Engineer: The target is DNA-directed RNA polymerase subunit Rpo5 from Archaea: MAKTKKIIVSKHDLIPQHSKLSQKDKQELFDHYQVTSHELPKIMISDTMVQKLGAQVNDVIKITRKSPTAGETIFYRAVADE

The starting antibody Fv, with heavy (HC) and light (LC) chains each numbered sequentially, is: VH: DVQLQESGPSLVKPSQTLSLTCSVTGDSVSKFPWSWIRKFPGNRLEYMGYVESKGSHHYNPSLKSRISITRDTSKNQYYLDLNSVTTEDTATYYCANFFLNYWGQGTLVTVSA VL: DIVLTQSPATLSVTPGNSVSLSCRASQSVNNLLHWYQQKSHESPRLLIKAASKRFSGIPSRFSGSGSGTDFTLSINSVETEDFGMYFCQQYNDELFTFGGGTKLEIK

Co-folded model of the target and the binder:
């Protein structure tokens, strides 16, 4: 099945954008930083945005927060079931 | 492999802007975030922030009114500007990748009249 | 901010003996803690990633343990090249913070 990157665009500035990395981009991140999903910050599978993206455990979520005062932040979290 | 090298002036006067360049080889500045860190006399390390392409950045709140981190993907470089410096900004400045597993050599910047 | 407190500030050891360095976090950082070594006039060198995983090329005498708020870096049979500063660093949230460091020096 062709993998479609789903981006949840918030109508509120306080809700960050979440997108699931493709398997290719995830592997590139892992290779680039020499990390596994266990070694990344976590986001729970029960998270509302993770559920909306249909992400599974060990998928990597790119989280982008836009702020008028702080600019844009980007962070990576691996989906965890605990 | 990945190498990072800081460059810029070693002496800056109070109230001026401290400007540094990080040159990256063996990797691209265009895809993942790149960081600046500084080490003060007395061995205290402070994470300053990072930049990603096209305005994706995050700054330590203690610096956010004075700091700007930018990149030039065509030169494979990224930059630190710290405005209105005081002697308290004297430190060794390092560039590093986002998760800090590769660091540059560091450059000492002294802020003095 | 997540504060990392390292102890002791200075640790004197005779080469060949083993030592442990402590890092305590003000709140849980799970396993998301790195250990660095920094010798005089050098940049920090990553030793241990994610609390317990040796980084590429790091000798097996270095090991890390702990999770949550309490972390330990162990150096088994210290060698003369190991003297220098050791820092912990957390990456649990977007604002990375460092411990104040432990100086390992010859006794």
């Amino acid at each position: 099945m062709a993998k479609t990157k789903k981006i949840i665009v918030s109508k509120h500035d306080l809700i960050p954008q979440h997108s699931k990395l493709s398997q290719k981009d995830k592997q590139e991140l892992f290779d680039h930083y020499q990390v596994t999903s266990h070694e990344l910050p976590k986001i729970m599978i029960s998270d509302t945005m993770v559920q909306k993206l249909g992400a599974q455990v060990n998928d990597v979520i790119k989280i982008t927060r836009k702020s008028p005062t702080a600019g844009e932040t980007i962070f990576y979290r691996a989906v965890a079931d605990e | 492999d990945v190498q990072l090298q800081e460059s810029g002036p070693s002496l800056v006067k109070p109230s001026q802007t401290l400007s540094l360049t990080c040159s990256v080889t063996g990797d691209s500045v265009s895809k993942f975030p790149w960081s600046w860190i500084r080490k003060f006399p007395g061995n205290r390390l402070e994470y300053m922030g990072y930049v990603e392409s096209k305005g994706s950045h995050h700054y330590n709140p203690s610096l956010k009114s004075r700091i700007s981190i930018t990149r030039d993907t065509s030169k494979n470089q990224y930059y630190l500007d710290l405005n209105s410096v005081t002697t308290e900004d004297t430190a060794t400045y390092y560039c590093a990748n986002f998760f800090l597993n590769y660091w540059g050599q560091g450059t000492l910047v002294t802020v003095s009249a | 901010d997540i504060v990392l407190t390292q102890s002791p500030a200075t640790l004197s050891v005779t080469p060949g003996n083993s030592v442990s360095l402590s890092c305590r976090a003000s709140q849980s950082v799970n396993n998301l803690l790195h250990w660095y070594q920094q010798k005089s006039h050098e940049s920090p060198r990553l030793l241990i990633k994610a609390a317990s995983k040796r980084f590429s090329g790091i000798p097996s005498r270095f090991s890390g343990s702990g999770s949550g708020t309490d972390f330990t870096l162990s150096i088994n049979s210290v060698e003369t090249e190991d003297f220098g500063m050791y820092f912990c660093q957390q990456y649990n949230d977007e604002l990375f913070t460092f411990g104040g460091g432990t100086k390992l020096e010859i006794k």

How does it sit?

Analyst: Every structure and outcome here is computed, not measured. The HC loops cover the target's helical stretch from E28 to Y33 and its strand around E72 to F75. The LC lies against target H38 to P41 and also reaches F75.

Engineer: Take HC K to Y at position 31, HC F to W at 99 and LC E to L at 94. K31 salt-bridges target E28, F99 contacts Y33 and L40, and E94 contacts F75. What's the predicted binding outcome?

Analyst: A reduction. The variant has no reliable pose, so contacts can't explain it. The start remains our template, the best design so far.

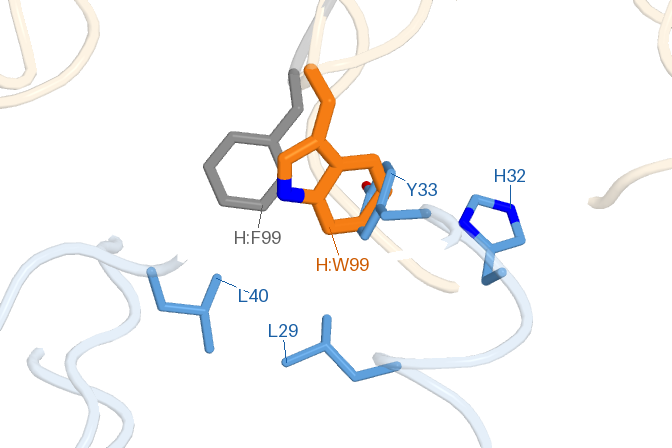
HC F to W at 99, overlaid on the earlier pose, with the old side chain gray, the new orange, and target L29, H32, Y33 and L40 blue. Dashes in these pictures mark polar contacts in a single prediction; the text follows the consensus of the predictions, so the two can differ.

Engineer: Next, HC S to A at 56 and LC D to S at 93. S56 hydrogen-bonds target E72, and D93 grazes F75. Does predicted binding improve or worsen?

Analyst: Neither; it looks neutral, so the template stays. A56 rests against E72 and I74, suggesting the hydroxyl is dispensable.

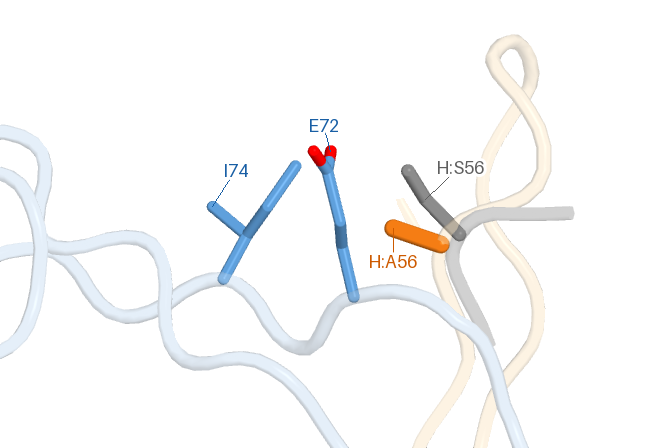
HC S to A at 56, with target E72 and I74.

Engineer: LC L32 lies against target L40 and P41. Would L to N at 32 be expected to beat the template?

Analyst: Most likely, yes, and it becomes the template. N32 keeps only P41, while the LC N92 backbone gains a hydrogen bond to target R77. Replacing leucine may let the LC settle closer there.

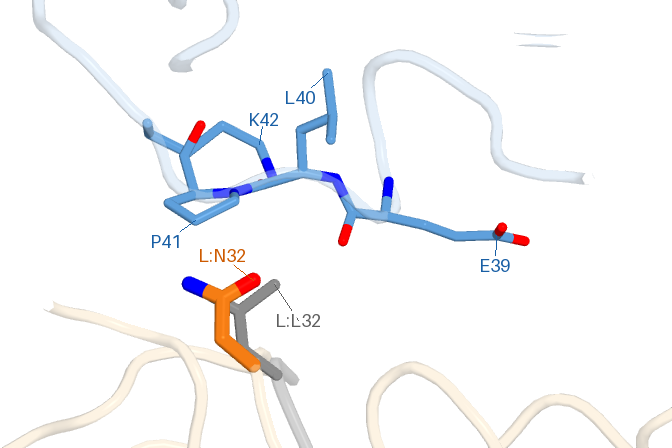
LC L to N at 32, with target E39 through K42.

Engineer: Consider HC F to Y at 32 and N to R at 101. F32 contacts target E28, L29, H32 and Y33, and N101 hydrogen-bonds Y33's backbone. Would predicted binding stay the same?

Analyst: No, it would decrease. Y32 bonds to L29's backbone but leaves E28, and R101 loses the Y33 bond. Either could be responsible.

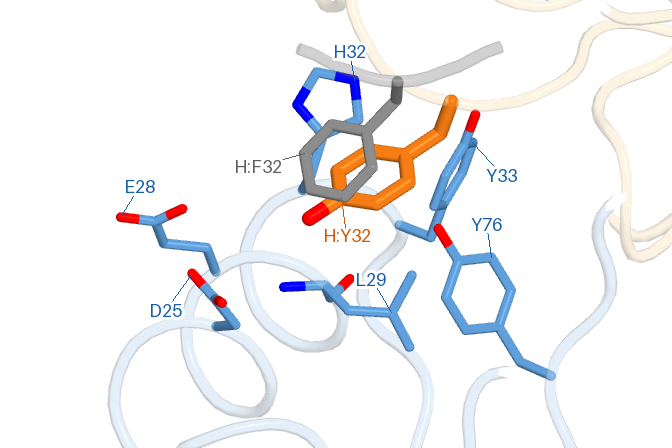
HC F to Y at 32, with target E28, L29, H32 and Y33.

Engineer: What's predicted for HC S to A at 56 with F to G at 98? S56 bonds to target E72, and F98 contacts Y33, F75 and Y76.

Analyst: An improvement, and both carry forward. A56 touches I74, G98 only brushes Y33, and HC W34 reaches target H32. Perhaps removing the ring relieves crowding, though neither mutation is isolated.

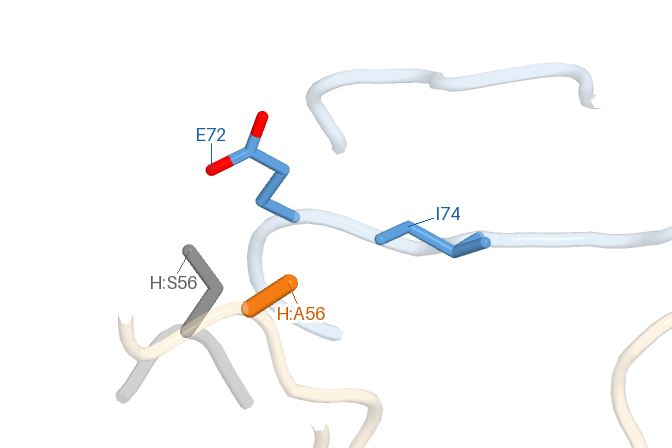
HC S to A at 56, with target E72 and I74.

Engineer: Now HC S to D at 53, H to K at 57 and N to L at 101. S53 has no stable contact, H57 touches target G71 and pairs backbones with E72, and N101 bonds to Y33. Better or worse?

Analyst: Much worse, by prediction. Both hydrogen bonds go, D53 finds no partner, and HC K54 nears target K62, a possible repulsion.

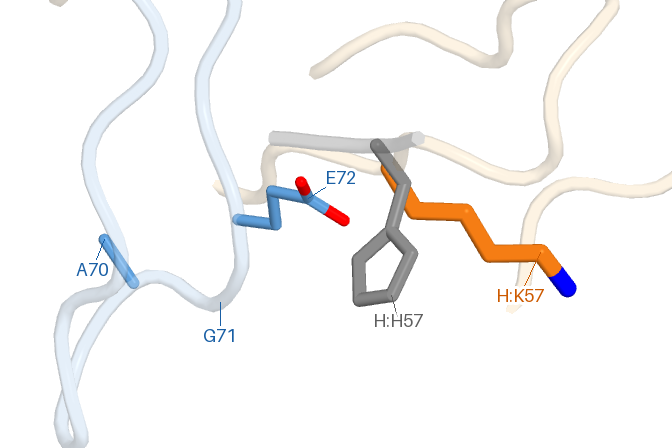
HC H to K at 57, with target A70, G71 and E72.

Engineer: Would HC N to L at 101 alone, replacing that partner of Y33's backbone, beat the template?

Analyst: Probably not; it's predicted to fall short. Leucine touches Y33 but cannot hydrogen-bond through its side chain, which likely explains the loss.

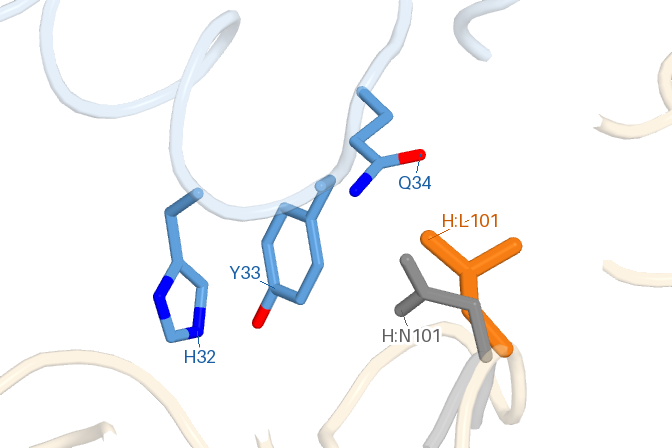
HC N to L at 101, with target H32, Y33 and Q34.

Engineer: Take LC N to T at 32 and N to E at 92. N32 touches target P41, and N92's backbone bonds to R77. Would predicted binding hold level?

Analyst: No, it would increase, making this the template. Both contacts persist, and E92 adds a salt bridge to R77. That charge pairing plausibly helps, though T32 may contribute.

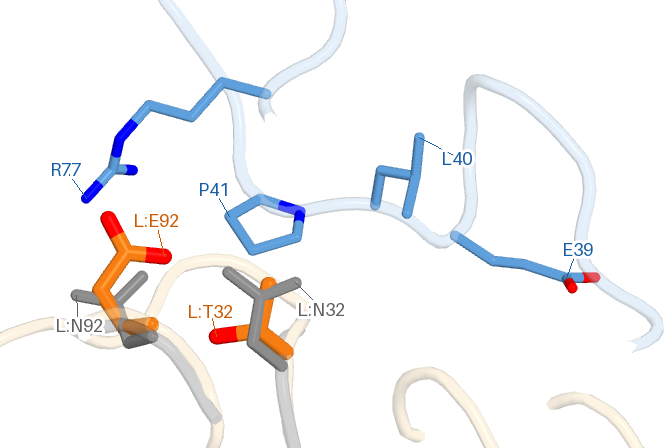
LC N to E at 92 and N to T at 32, with target E39, L40, P41 and R77.

Engineer: What's the expected outcome of HC H to K at 57, H to L at 58 and N to Q at 101? The old residues meet target G71 and E72, T73, and Y33's backbone, respectively.

Analyst: An improvement, and all three join the template. K57 keeps the E72 backbone pairing and reaches A70, L58 contacts T73, and Q101 both bonds to and leans on Y33. HC Y59 also gains A70, and LC E94 bonds to T73. The strand seems better gripped, but the credit can't be divided.

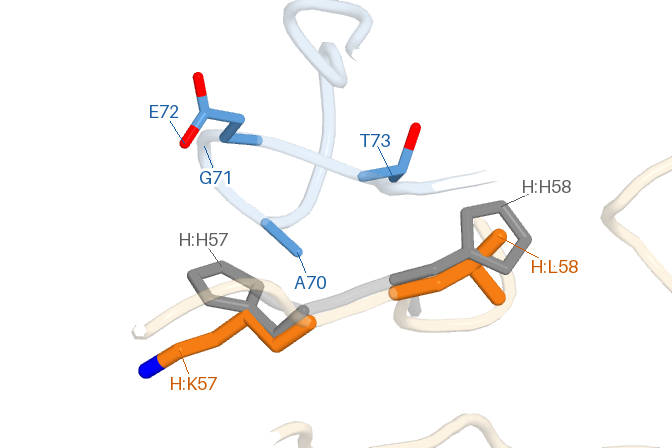
HC H to K at 57 and H to L at 58, with target A70 through T73.

Engineer: Next, HC F to G at 32, HC Q to T at 101 and LC E to N at 92. F32 covers the target helix, Q101 bonds to Y33, and E92 salt-bridges R77. Does that help or hurt?

Analyst: It hurts predicted binding badly. G32 and T101 merely skim Y33, and N92 keeps only the backbone bond. The lost packing, hydrogen bond and salt bridge may all matter.

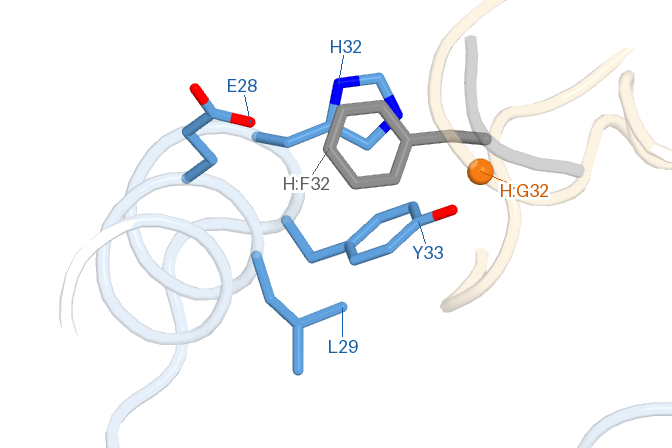
HC F to G at 32, with target E28, L29, H32 and Y33.

Engineer: HC Y59 contacts target T69 and A70, while LC Y91 bonds to E39's backbone and rests on P41. Would Y to I at 59 plus Y to L at 91 beat the template?

Analyst: Probably not; it's predicted to fall far short. Both replacements hardly reach the target. Leucine lacks tyrosine's hydroxyl and its flat ring against proline, a plausible cost.

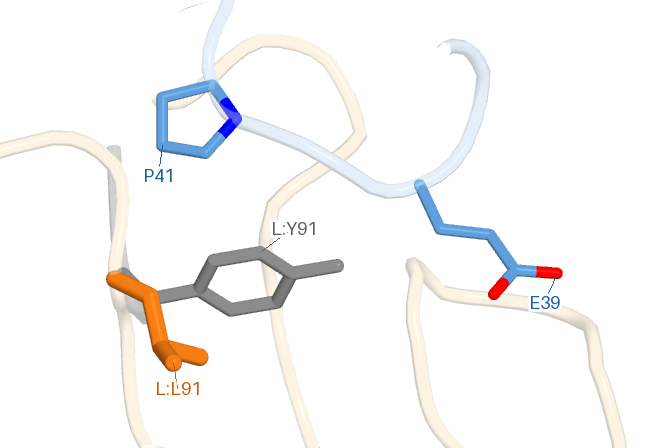
LC Y to L at 91, with target E39 and P41.

Engineer: Consider HC Y to V at 50 and LC E to D at 94. Y50 bonds to target I74's backbone. E94 now salt-bridges R65, bonds to T73 and touches F75. Would predicted binding be unchanged?

Analyst: No, it would drop sharply. V50 loses contact, and D94 keeps R65 and F75 but not T73. The shorter side chains may not span the gap.

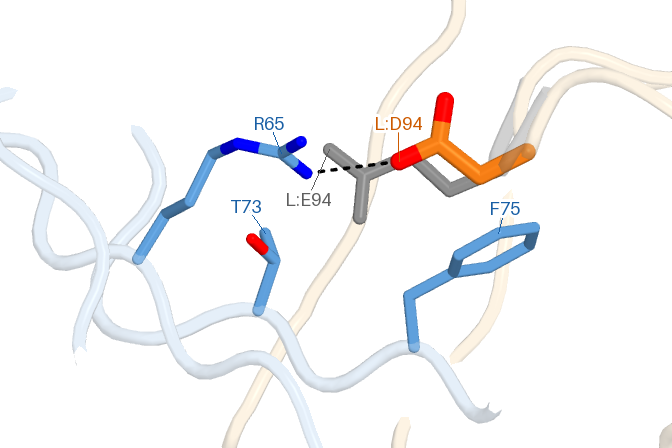
LC E to D at 94, with target R65, T73 and F75.

Engineer: What's predicted for HC K to Y at 57, G to F at 98 and Q to R at 101? K57 pairs with target E72, G98 grazes Y33, and Q101 bonds to it.

Analyst: A large reduction. Y57 trades E72 for bonds to T69 and A70, F98 regains its aromatic contacts, and R101 bonds to the Y33 and Q34 backbones. The contacts don't clearly explain the drop; added bulk might.

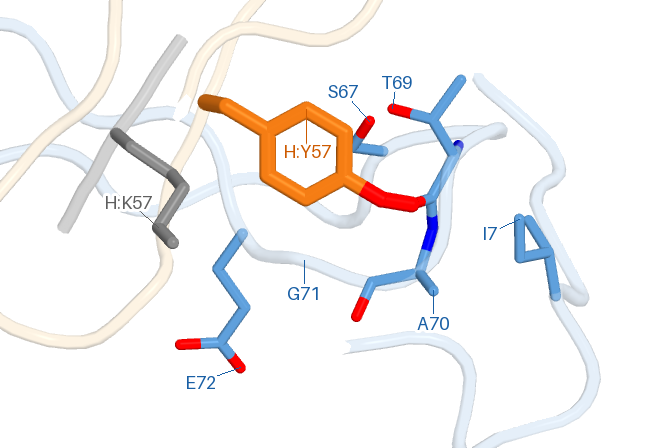
HC K to Y at 57, with target T69 through E72.

Engineer: Take HC Y to A at 59 and F to Y at 99. Y59 meets target T69 and A70, and F99 contacts Y33, V35 and L40. Does predicted binding rise or fall?

Analyst: Neither, so the template stands. A59 loses contact, and Y99 keeps Y33 and L40. Y59 looks dispensable, pointing to LC 91 in the earlier pair.

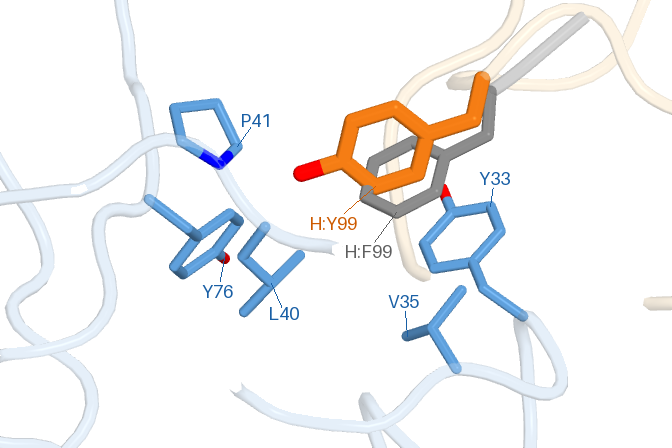
HC F to Y at 99, with target Y33, V35 and L40.

Engineer: Would LC D to I at 93 with E to L at 94 beat the template? D93 grazes target F75, and E94 engages R65, T73 and F75.

Analyst: Probably not; weaker binding is expected. I93 only skims the surface, and L94 keeps just F75. Leucine presumably can't make up for the salt bridge and hydrogen bond.

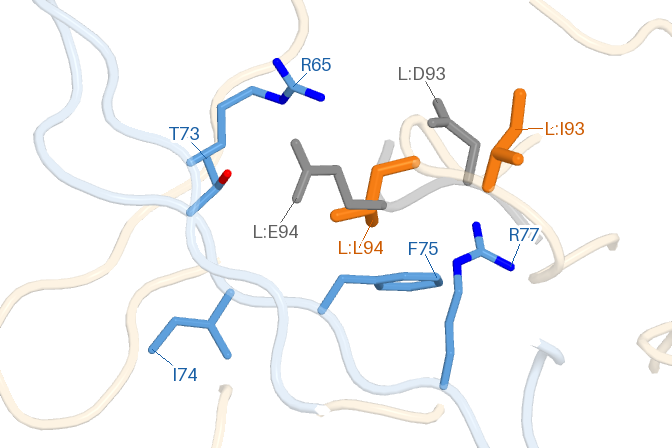
LC E to L at 94 and D to I at 93, with target R65, T73, F75 and R77.

Engineer: With HC G to N at 98 and LC Y to R at 91, would predicted binding stay the same? G98 brushes target Y33, and Y91 holds E39 and P41.

Analyst: No, it would fall steeply. N98 adds no contact, and R91 loses the E39 bond and hardly meets P41. That again suggests the tyrosine matters, though N98 may share the blame.

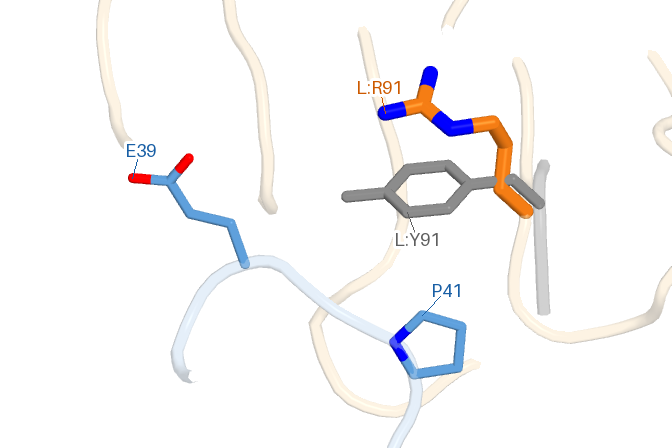
LC Y to R at 91, with target E39 and P41.

Engineer: What's the expected outcome of HC Y to R at 50 and F to L at 99? Y50 bonds to target I74, and F99 contacts Y33, V35 and L40.

Analyst: No meaningful shift. R50 only grazes I74 and F75, and L99 keeps just Y33. Y50's bond seems inessential, so the earlier drop may reflect valine's shape or LC D94.

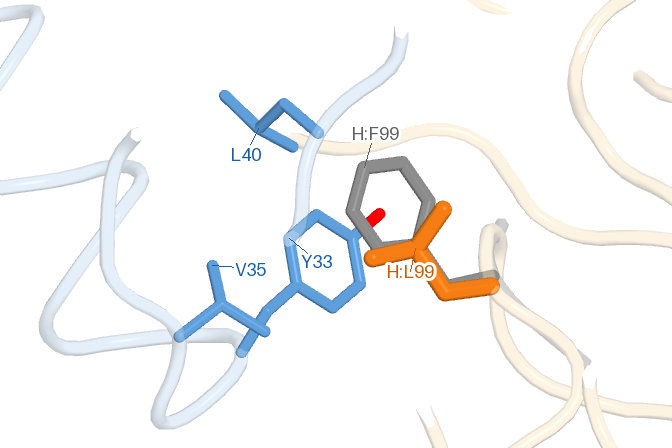
HC F to L at 99, with target Y33, V35 and L40.

Engineer: Which design comes out best?

Analyst: The standing template, predicted to bind far better than the start, with a confidently modelled interface. It carries HC A56, K57, L58, G98 and Q101, plus LC T32 and E92: VH: DVQLQESGPSLVKPSQTLSLTCSVTGDSVSKFPWSWIRKFPGNRLEYMGYVESKGAKLYNPSLKSRISITRDTSKNQYYLDLNSVTTEDTATYYCANGFLQYWGQGTLVTVSA VL: DIVLTQSPATLSVTPGNSVSLSCRASQSVNNTLHWYQQKSHESPRLLIKAASKRFSGIPSRFSGSGSGTDFTLSINSVETEDFGMYFCQQYEDELFTFGGGTKLEIK

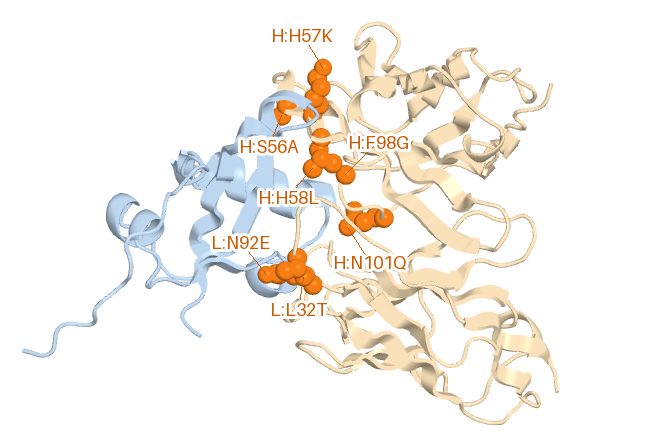
The final complex, with the target pale blue, the binder pale orange and side chains changed from the start as orange spheres.

Engineer: So what does this target want?

Analyst: The predictions favor phenylalanine at HC 32 against the target helix, an amide at HC 101 for Y33's backbone, and tyrosine at LC 91 for E39 and P41. They favor glutamates at LC 92 and 94, facing R77 and R65, backbone pairing between HC 57 and E72, and small residues at HC 98 and LC 32. HC 56, 59 and 99 appear more tolerant. Most of this is inferred from combined mutations. On that evidence, avoid leucine at HC 101, bulk at HC 98, replacing LC Y91, and shortening LC E94 or making it hydrophobic.